# Fitting a minibinder to the copper chaperone PCu(A)C

This site on PCu(A)C, a copper chaperone from Dasania, poses a problem of mixed chemistry. Methionines, leucines and prolines lie among histidines, charged groups and exposed backbone, so a binder must cover greasy surface without stranding polar atoms. Here a 63-residue minibinder is mutated against it, and each mutant is compared with the baseline, the best design so far. The structures and the changes in binding all come from computation, and none is measured.

Target sequence, possibly one domain of the protein: MRIIVTCLLLMMAGWVQAELKIEQAYVRGLPPGQPNTAAFMSLNNTGSQPLTLTAISSPAAQSVELHTSRQHGDMVHMEKLDSLQIAAAETVVLQPGGHHLMLLGLHQPLAEGDSVILQFSFSDGSQTSAKLAVRSVLNEPAAQQHQHHH

Starting binder: QPSPLFNLKEILEIARKYPRESYEDILKVYEEAKELAKKNGVDVEKYPFPLFFLVVDVVQLLR

Predicted complex (target, then binder):
């Protein structure tokens, strides 16, 4: 009886966490009254198997969605992505103007110094969580560089 | 499912007219961009976050 319980505890401890490092992560702080915001980060798959991100959630918002911006000439729109594959040893960057997370229906305004929990779920049943700092949009690094020609 | 199309060049032209130092500056760019999009037939009230996000991205690009 004690042997069976010990084996079950060992099996349960080994299989719930994704081998993903979430780096340089923040939630954009926007003016009060904005019901939605974005989150940005680097997703570094440190494992030997690909990961497919299929769902994100947060207690801070009604929903979290993966979005991307698409541009055709001078025209741009945003659209939802259903999933994101991150190959073994790959880093995928979620950044302004590219892929990003949308936090939709914020329960409370978010300000500089607040923190937000995100829960990431993958197609293999693994999960990971991250605690993200809120950064006011006024405190983000400037995106301007000489190689930007627009 | 996708958002409406917005003209990035027009948003850039609006953003260049304002300082980029406060939330009020960002909101001024957004209000002008919103009025221009409405004038061009975009239902901005149905899609409130895509235009605002593009404005913020453009303002940050110019900082």
């Amino acid at each position: 009886m004690r042997i069976i319980v010990t084996c079950l505890l060992l099996m349960m401890a080994g299989w719930v966490q994704a081998e993903l490092k979430i780096e340089q992560a923040y939630v954009r702080g926007l003016p009060p009254g904005q019901p939605n915001t974005a989150a940005f980060m680097s997703l570094n798959n440190t494992g030997s198997q690909p990961l497919t991100l299929t769902a994100i959630s947060s207690p801070a918002a009604q929903s979290v969605e993966l979005h991307t911006s698409r541009q055709h000439g001078d025209m741009v729109h945003m659209e939802k992505l259903d999933s994101l594959q991150i190959a073994a040893a790959e880093t995928v960057v979620l950044q302004p103007g590219g892929h990003h997370l949308m936090l939709l229906g914020l329960h409370q305004p978010l300000a500089e110094g607040d923190s937000v929990i995100l829960q990431f779920s993958f197609s293999d049943g693994s999960q990971t969580s991250a605690k993200l700092a809120v950064r006011s949009v006024l405190n983000e690094p400037a995106a301007q560089q000489h190689q930007h020609h627009h | 499912q996708p958002s409406p199309l917005f003209n990035l060049k027009e948003i850039l032209e609006i953003a260049r007219k304002y300082p980029r130092e406060s939330y009020e500056d960002i909101l001024k760019v957004y209000e002008e961009a919103k009025e221009l999009a409405k004038k061009n037939g975009v239902d901005v009230e149905k899609y409130p976050f895509p235009l605002f996000f593009l404005v913020v991205d453009v303002v940050q690009l110019l900082r």

Mutations always refer to the binder.

## The binder's helices and the target's loops

What does E21K do? It reverses the charge of a binder loop residue that only grazes the target's L138.

Result: The mutant ranks level with the baseline. The lysine is just as peripheral, so charge here probably matters little.

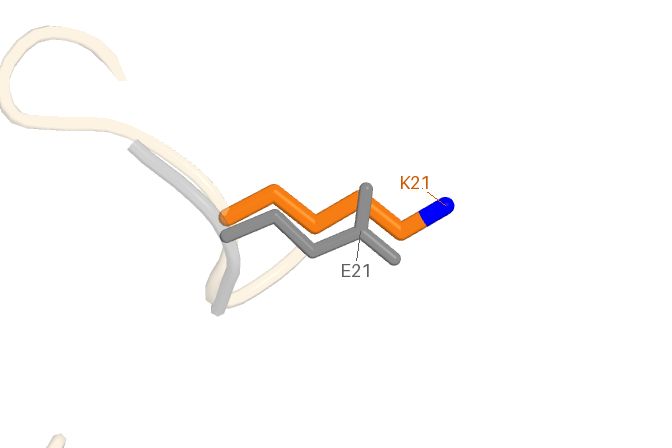
E21K, with no target residue near enough to draw; close-ups show old side chains in gray, new ones in orange and target residues in blue. Each close-up shows one of several predicted models, with close polar atoms joined by dashes; the discussion ignores those that don't recur across predictions.

How does Y23W/L62I fare? The binder's Y23, in helix 2, lies against target L30, P31, V137 and L138 and hydrogen-bonds to S136. Its L62 has no lasting contact.

Result: Predicted binding is essentially unchanged. Of those target partners, tryptophan keeps only P31, while isoleucine stays clear. The contacts do not explain why this costs so little.

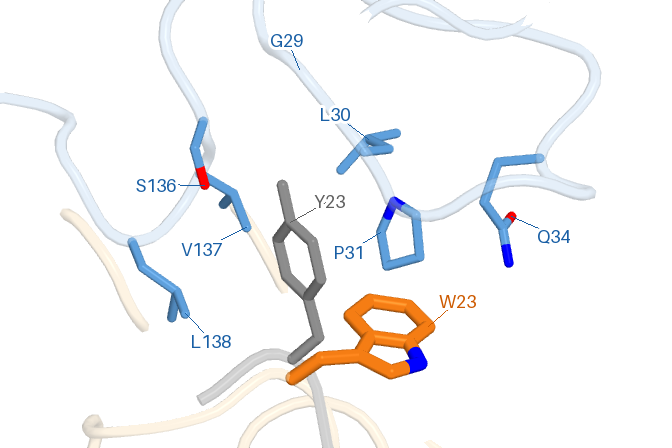
Y23W beside target L30, P31, S136, V137 and L138.

What follows from F49Y? It adds a hydroxyl to a helix 3 ring that rests on target N36, H67, M102 and L104.

Result: The two designs rank alike. Tyrosine gives up N36 but keeps the rest, and its hydroxyl finds no steady partner.

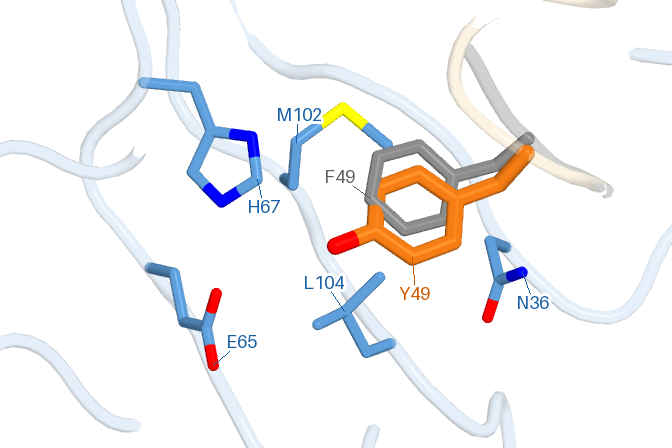
F49Y among target N36, H67, M102 and L104.

How does R16A/I26V/F52A compare? The binder's R16 makes no regular contact, I26 brushes target V137 and L138, and F52 in helix 3 covers target L30, P31 and Q34.

Result: It underperforms badly in silico, and the binder sits differently. Valine meets target V137, but neither alanine engages. Uncovering the loop beneath the phenylalanine is a plausible cause, though the mutations are not separated.

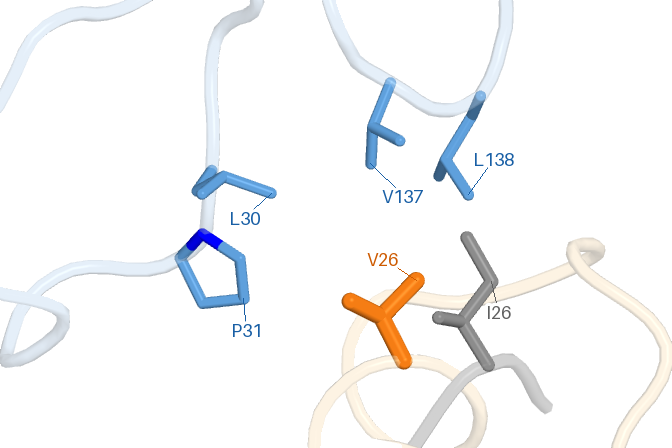
I26V near target L30, P31, V137 and L138.

What about R16K, which keeps the charge of a helix 1 residue with no persistent target partner?

Result: The ranking holds steady. Lysine finds no partner either, suggesting that this position contributes little directly.

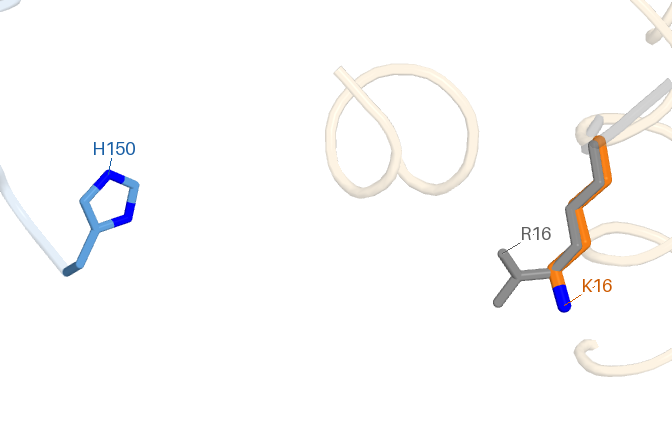
R16K with target H150.

## The N-terminal loop and neighboring helices

What happens with F6P/K9H/L27M? The binder's F6 pairs backbone to backbone with target V76, K9 leans on target D74, and L27 touches target P31.

Result: This mutant is predicted to bind far worse. Methionine keeps P31 and histidine makes a backbone-mediated hydrogen bond to D74, but the V76 pairing disappears, as do the bonds from binder S3 to target M78. Proline lacks an amide hydrogen and restricts the backbone, making it the likeliest culprit.

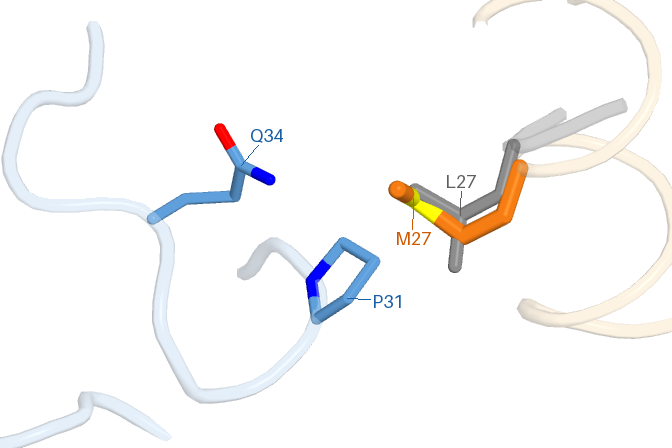
L27M next to target P31 and Q34.

Where does S3V/Y23I/D57Q rank? The binder's S3 hydrogen-bonds to the backbone of target M78, and Y23 spans the target loops bearing P31 and V137. Its D57, in helix 3, forms a salt bridge with target R28 and touches P96 and G97.

Result: It ranks much worse. Valine touches target H77 in place of M78, isoleucine loses L30 and S136, and glutamine retains only a hydrogen bond to G97. Weakening separate regions together may be the problem.

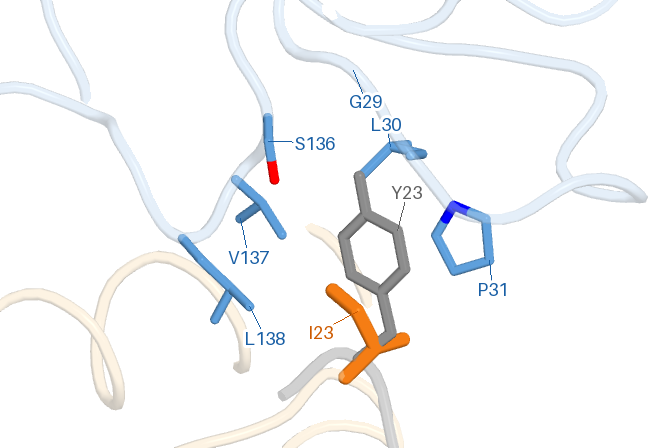
Y23I facing target L30, P31, S136, V137 and L138.

What is the effect of S3D/R63F? It replaces the serine bonded to target M78 and the C-terminal arginine, which lies along target L138 and hydrogen-bonds to its backbone.

Result: Predicted binding is much worse. Aspartate only skims target M78 and E79, and phenylalanine makes no stable contact. Both ends of the binder lose their hold, and repulsion from E79 may add to the cost.

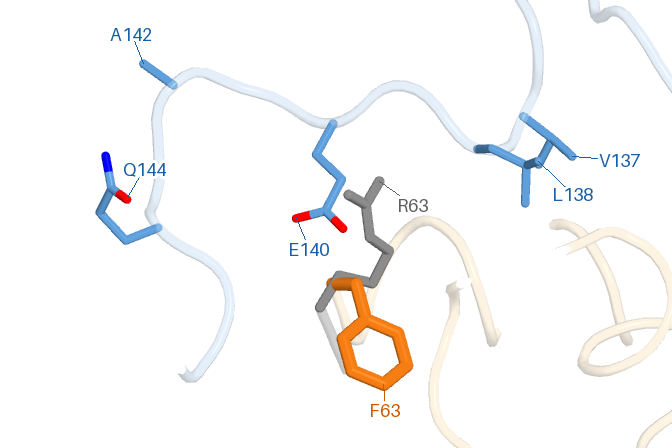
R63F near target V137, L138 and E140.

## Helix 3 and the target's P31 loop

How does L5M/F52R/L54A perform? The binder's L5 sits against target M75 and H77, F52 against target L30, P31 and Q34, and L54 against target V76.

Result: The mutant underperforms by a wide margin in silico. Methionine adds V76 to the leucine's contacts, but alanine no longer reaches it, and arginine engages only Q34, with a hydrogen bond. A charge beside the greasy loop or the lost leucine packing could be responsible.

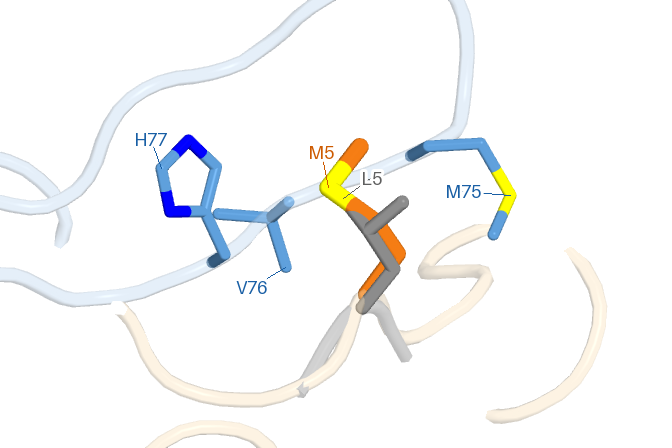
L5M against target M75, V76 and H77.

What comes of F52Y/F53Q/R63Q? The binder's F52 covers the target's P31 loop, F53 contacts target L30, T37 and M102, and R63 holds target L138.

Result: No real difference is predicted. Tyrosine keeps only Q34. The glutamine at 53 retains T37 and M102 and hydrogen-bonds to target R28, while the one at 63 bonds to the backbone of target V137. New polar contacts may offset the lost packing.

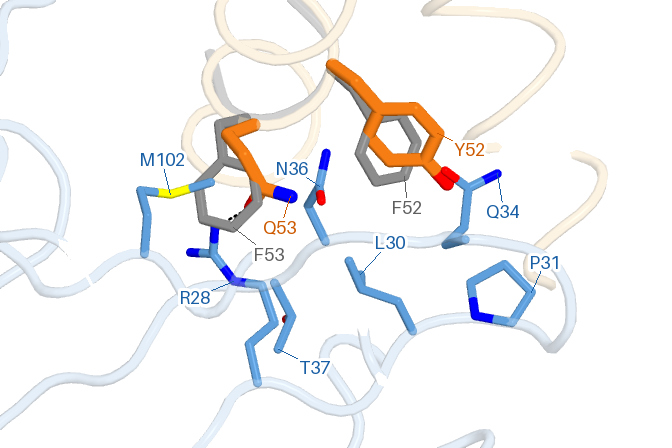
F53Q and F52Y with target R28, L30, P31, Q34, T37 and M102.

And F52M by itself, which puts a flexible nonpolar chain where the ring meets target L30, P31 and Q34?

Result: It outperforms the baseline in silico and replaces it. Methionine touches only Q34, but binder F49 and P50 now reach target M78, and binder L8 reaches target V76. Although binder F53 and D57 shed some contacts, the pliable side chain may let helix 3 settle better against the target's strands.

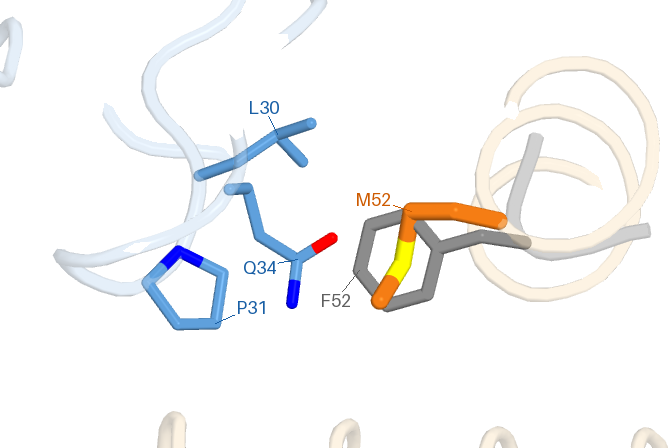
F52M beside target L30, P31 and Q34.

How does S3A/L5H/Y23F rank? The binder's S3 bonds to target M78, and L5 touches target M75 and H77. In this baseline Y23 hydrogen-bonds to target G29 and S136 while covering the nearby loops.

Result: It ranks worse. Alanine trades M78 for H77, histidine keeps the leucine's partners and adds a hydrogen bond to H77, and phenylalanine preserves the packing without the polar bonds. Those bonds are an uncertain explanation, since tryptophan at 23 drops the S136 bond at no evident cost.

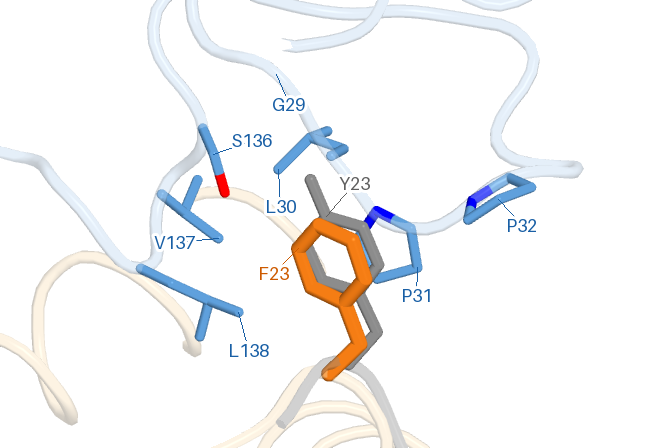
Y23F with target G29, L30, P31, P32, S136 and V137.

What does Y23W/F49S do? It replaces the tyrosine spanning the target's P31 and V137 loops, and the phenylalanine lying on target N36, H67, M78, M102 and L104.

Result: The mutant neither outperforms nor underperforms in silico. Tryptophan covers target G29 through P32 and L138, while serine merely hydrogen-bonds to N36. Binder F53 shifts toward target L30, N36 and T37, perhaps compensating for the missing ring.

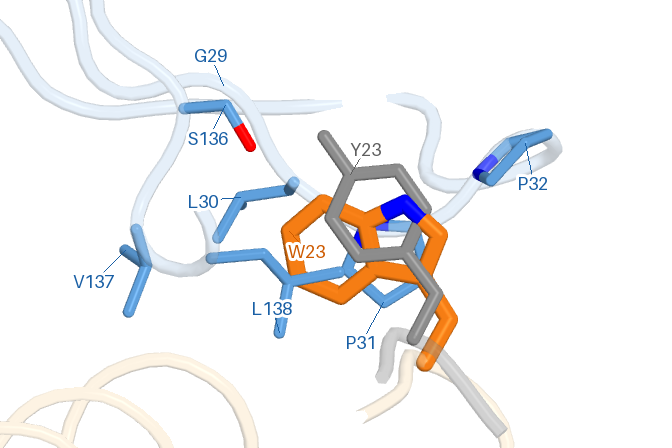
Y23W against target G29, L30, P31, P32 and L138.

## Around the target's R28 and M78

What is the outcome of S3N/V56N? The binder's S3 pairs with the backbone of target M78, and V56 in helix 3 nestles against target R28 and V137.

Result: It is predicted to bind much worse. The asparagine at 3 keeps a hydrogen bond to M78 but loses the backbone pairing, and binder F49 and P50 leave M78 too. The asparagine at 56 keeps the valine's neighbors without hydrogen-bonding to them, so it may bury an unsatisfied amide.

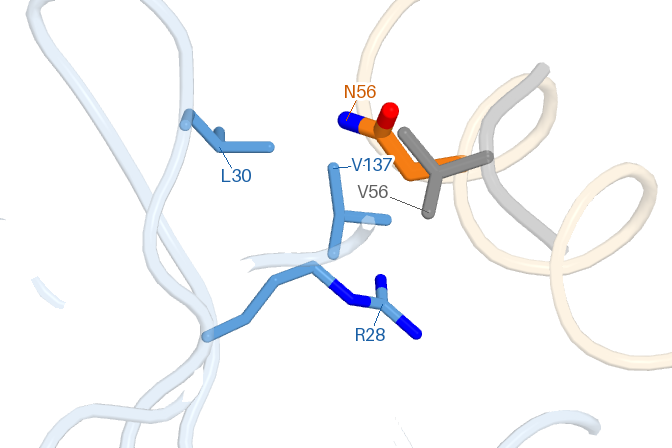
V56N near target R28, L30 and V137.

How does V56S/Q60V compare? Both positions are in helix 3, where the valine touches target R28 and V137 and the glutamine hydrogen-bonds to the backbone of V137.

Result: This mutant ranks better and becomes the baseline. Serine hydrogen-bonds to R28, the new valine rests against target E140, and binder I26 gains target L138. A small hydroxyl may suit the arginine better than the larger amide does, although the gain belongs to the pair.

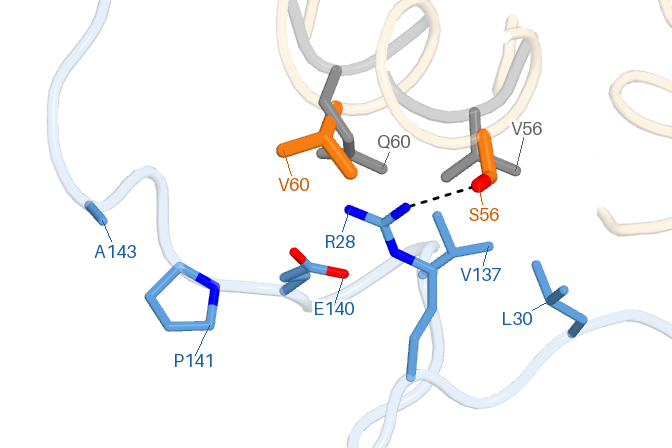
Q60V and V56S with target R28, V137 and E140.

What follows from L8E/F53Y? The binder's L8, in helix 1, pairs with the backbone of target D74, and F53 sits among target A38, F40, M78, H100 and M102.

Result: Predicted binding stays about where it is. The existing contacts survive, glutamate hydrogen-bonds to target Q71, and tyrosine bonds to target G97 and H100. The new bonds may only repay the cost of taking these groups out of water.

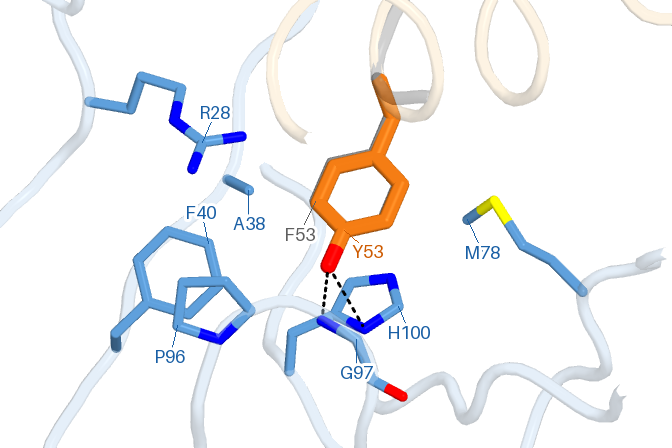
F53Y among target A38, F40, M78, G97 and H100.

How does S3F/F6Y/D57N fare? The binder's S3 touches and hydrogen-bonds to target M78, F6 pairs with the backbone of target V76, and D57 forms a salt bridge with target R28 beside P96.

Result: It is predicted to bind better, and all three mutations join the baseline. Phenylalanine gives up the serine's hydrogen bonds but spreads across target H67, M78 and E79. Tyrosine preserves the V76 pairing, and asparagine hydrogen-bonds to R28 and keeps P96. The ring may supply packing that smaller replacements at 3 cannot, but no mutant tests it alone.

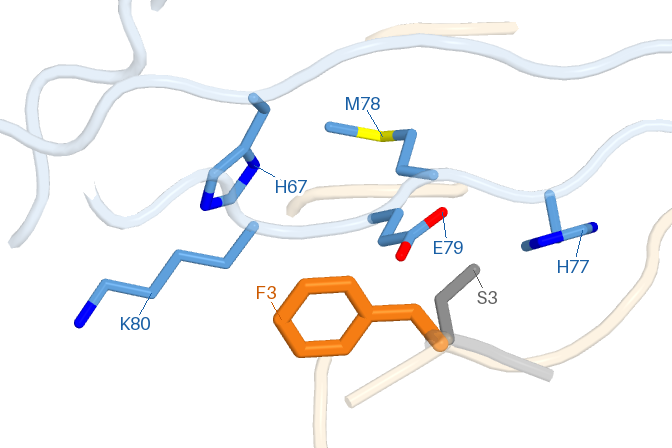
S3F beside target H67, M78 and E79.

What about K9A, which removes a positive charge from helix 1 next to target D74?

Result: It ranks on a par with the baseline and is not kept. Alanine still touches D74, so the lysine's charge appears dispensable.

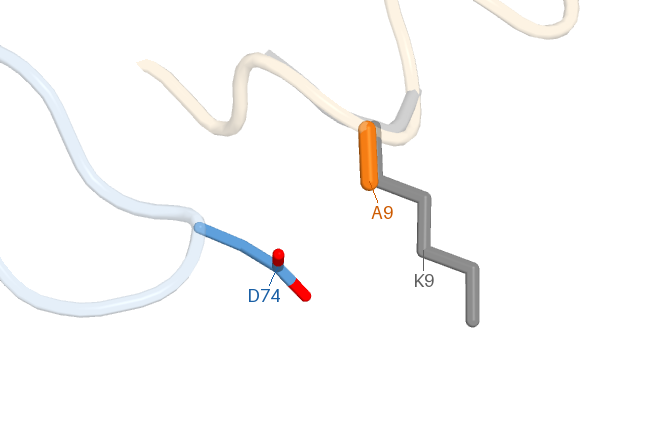
K9A next to target D74.

## The whole interface

The best design carries S3F/F6Y/F52M/V56S/D57N/Q60V. It is predicted to bind far better than the starting binder, and its interface is modelled with confidence.

Final binder: QPFPLYNLKEILEIARKYPRESYEDILKVYEEAKELAKKNGVDVEKYPFPLMFLVSNVVVLLR

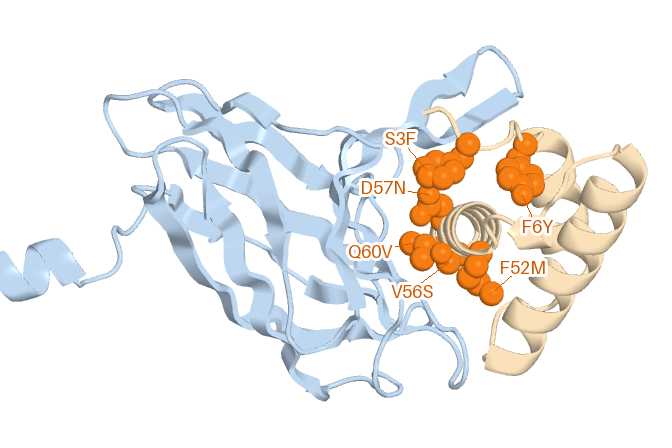
The final complex, with the target in pale blue, the binder in pale orange and the changed side chains as orange spheres.

The predictions favor a binder that follows the target's edge from D74 to M78, with backbone pairing at binder positions 6 and 8 and an aromatic ring at 3. Proline at 6, and valine, aspartate, alanine or asparagine at 3, appear only in poorer mutants, though always alongside other mutations.

In helix 3, methionine at binder position 52 is the one gain traced to a single mutation, while mutants with alanine or arginine there rank far worse. The best design puts a ring at 53 near target F40, H100 and M102, and leucine at 54 on target V76. Position 49 is more forgiving than its broad contact suggests. Beside target R28, the predictions favor short polar side chains that reach it with hydrogen bonds, serine at 56 and asparagine at 57, so a salt bridge seems unnecessary. Asparagine at 56 and glutamine at 57 are best avoided on this limited evidence.

Over the target's loops, the favored binder has tyrosine or tryptophan at 23, valine at 60 against target E140, and a polar residue at 63, in preference to phenylalanine, to meet the backbone around target V137 and L138.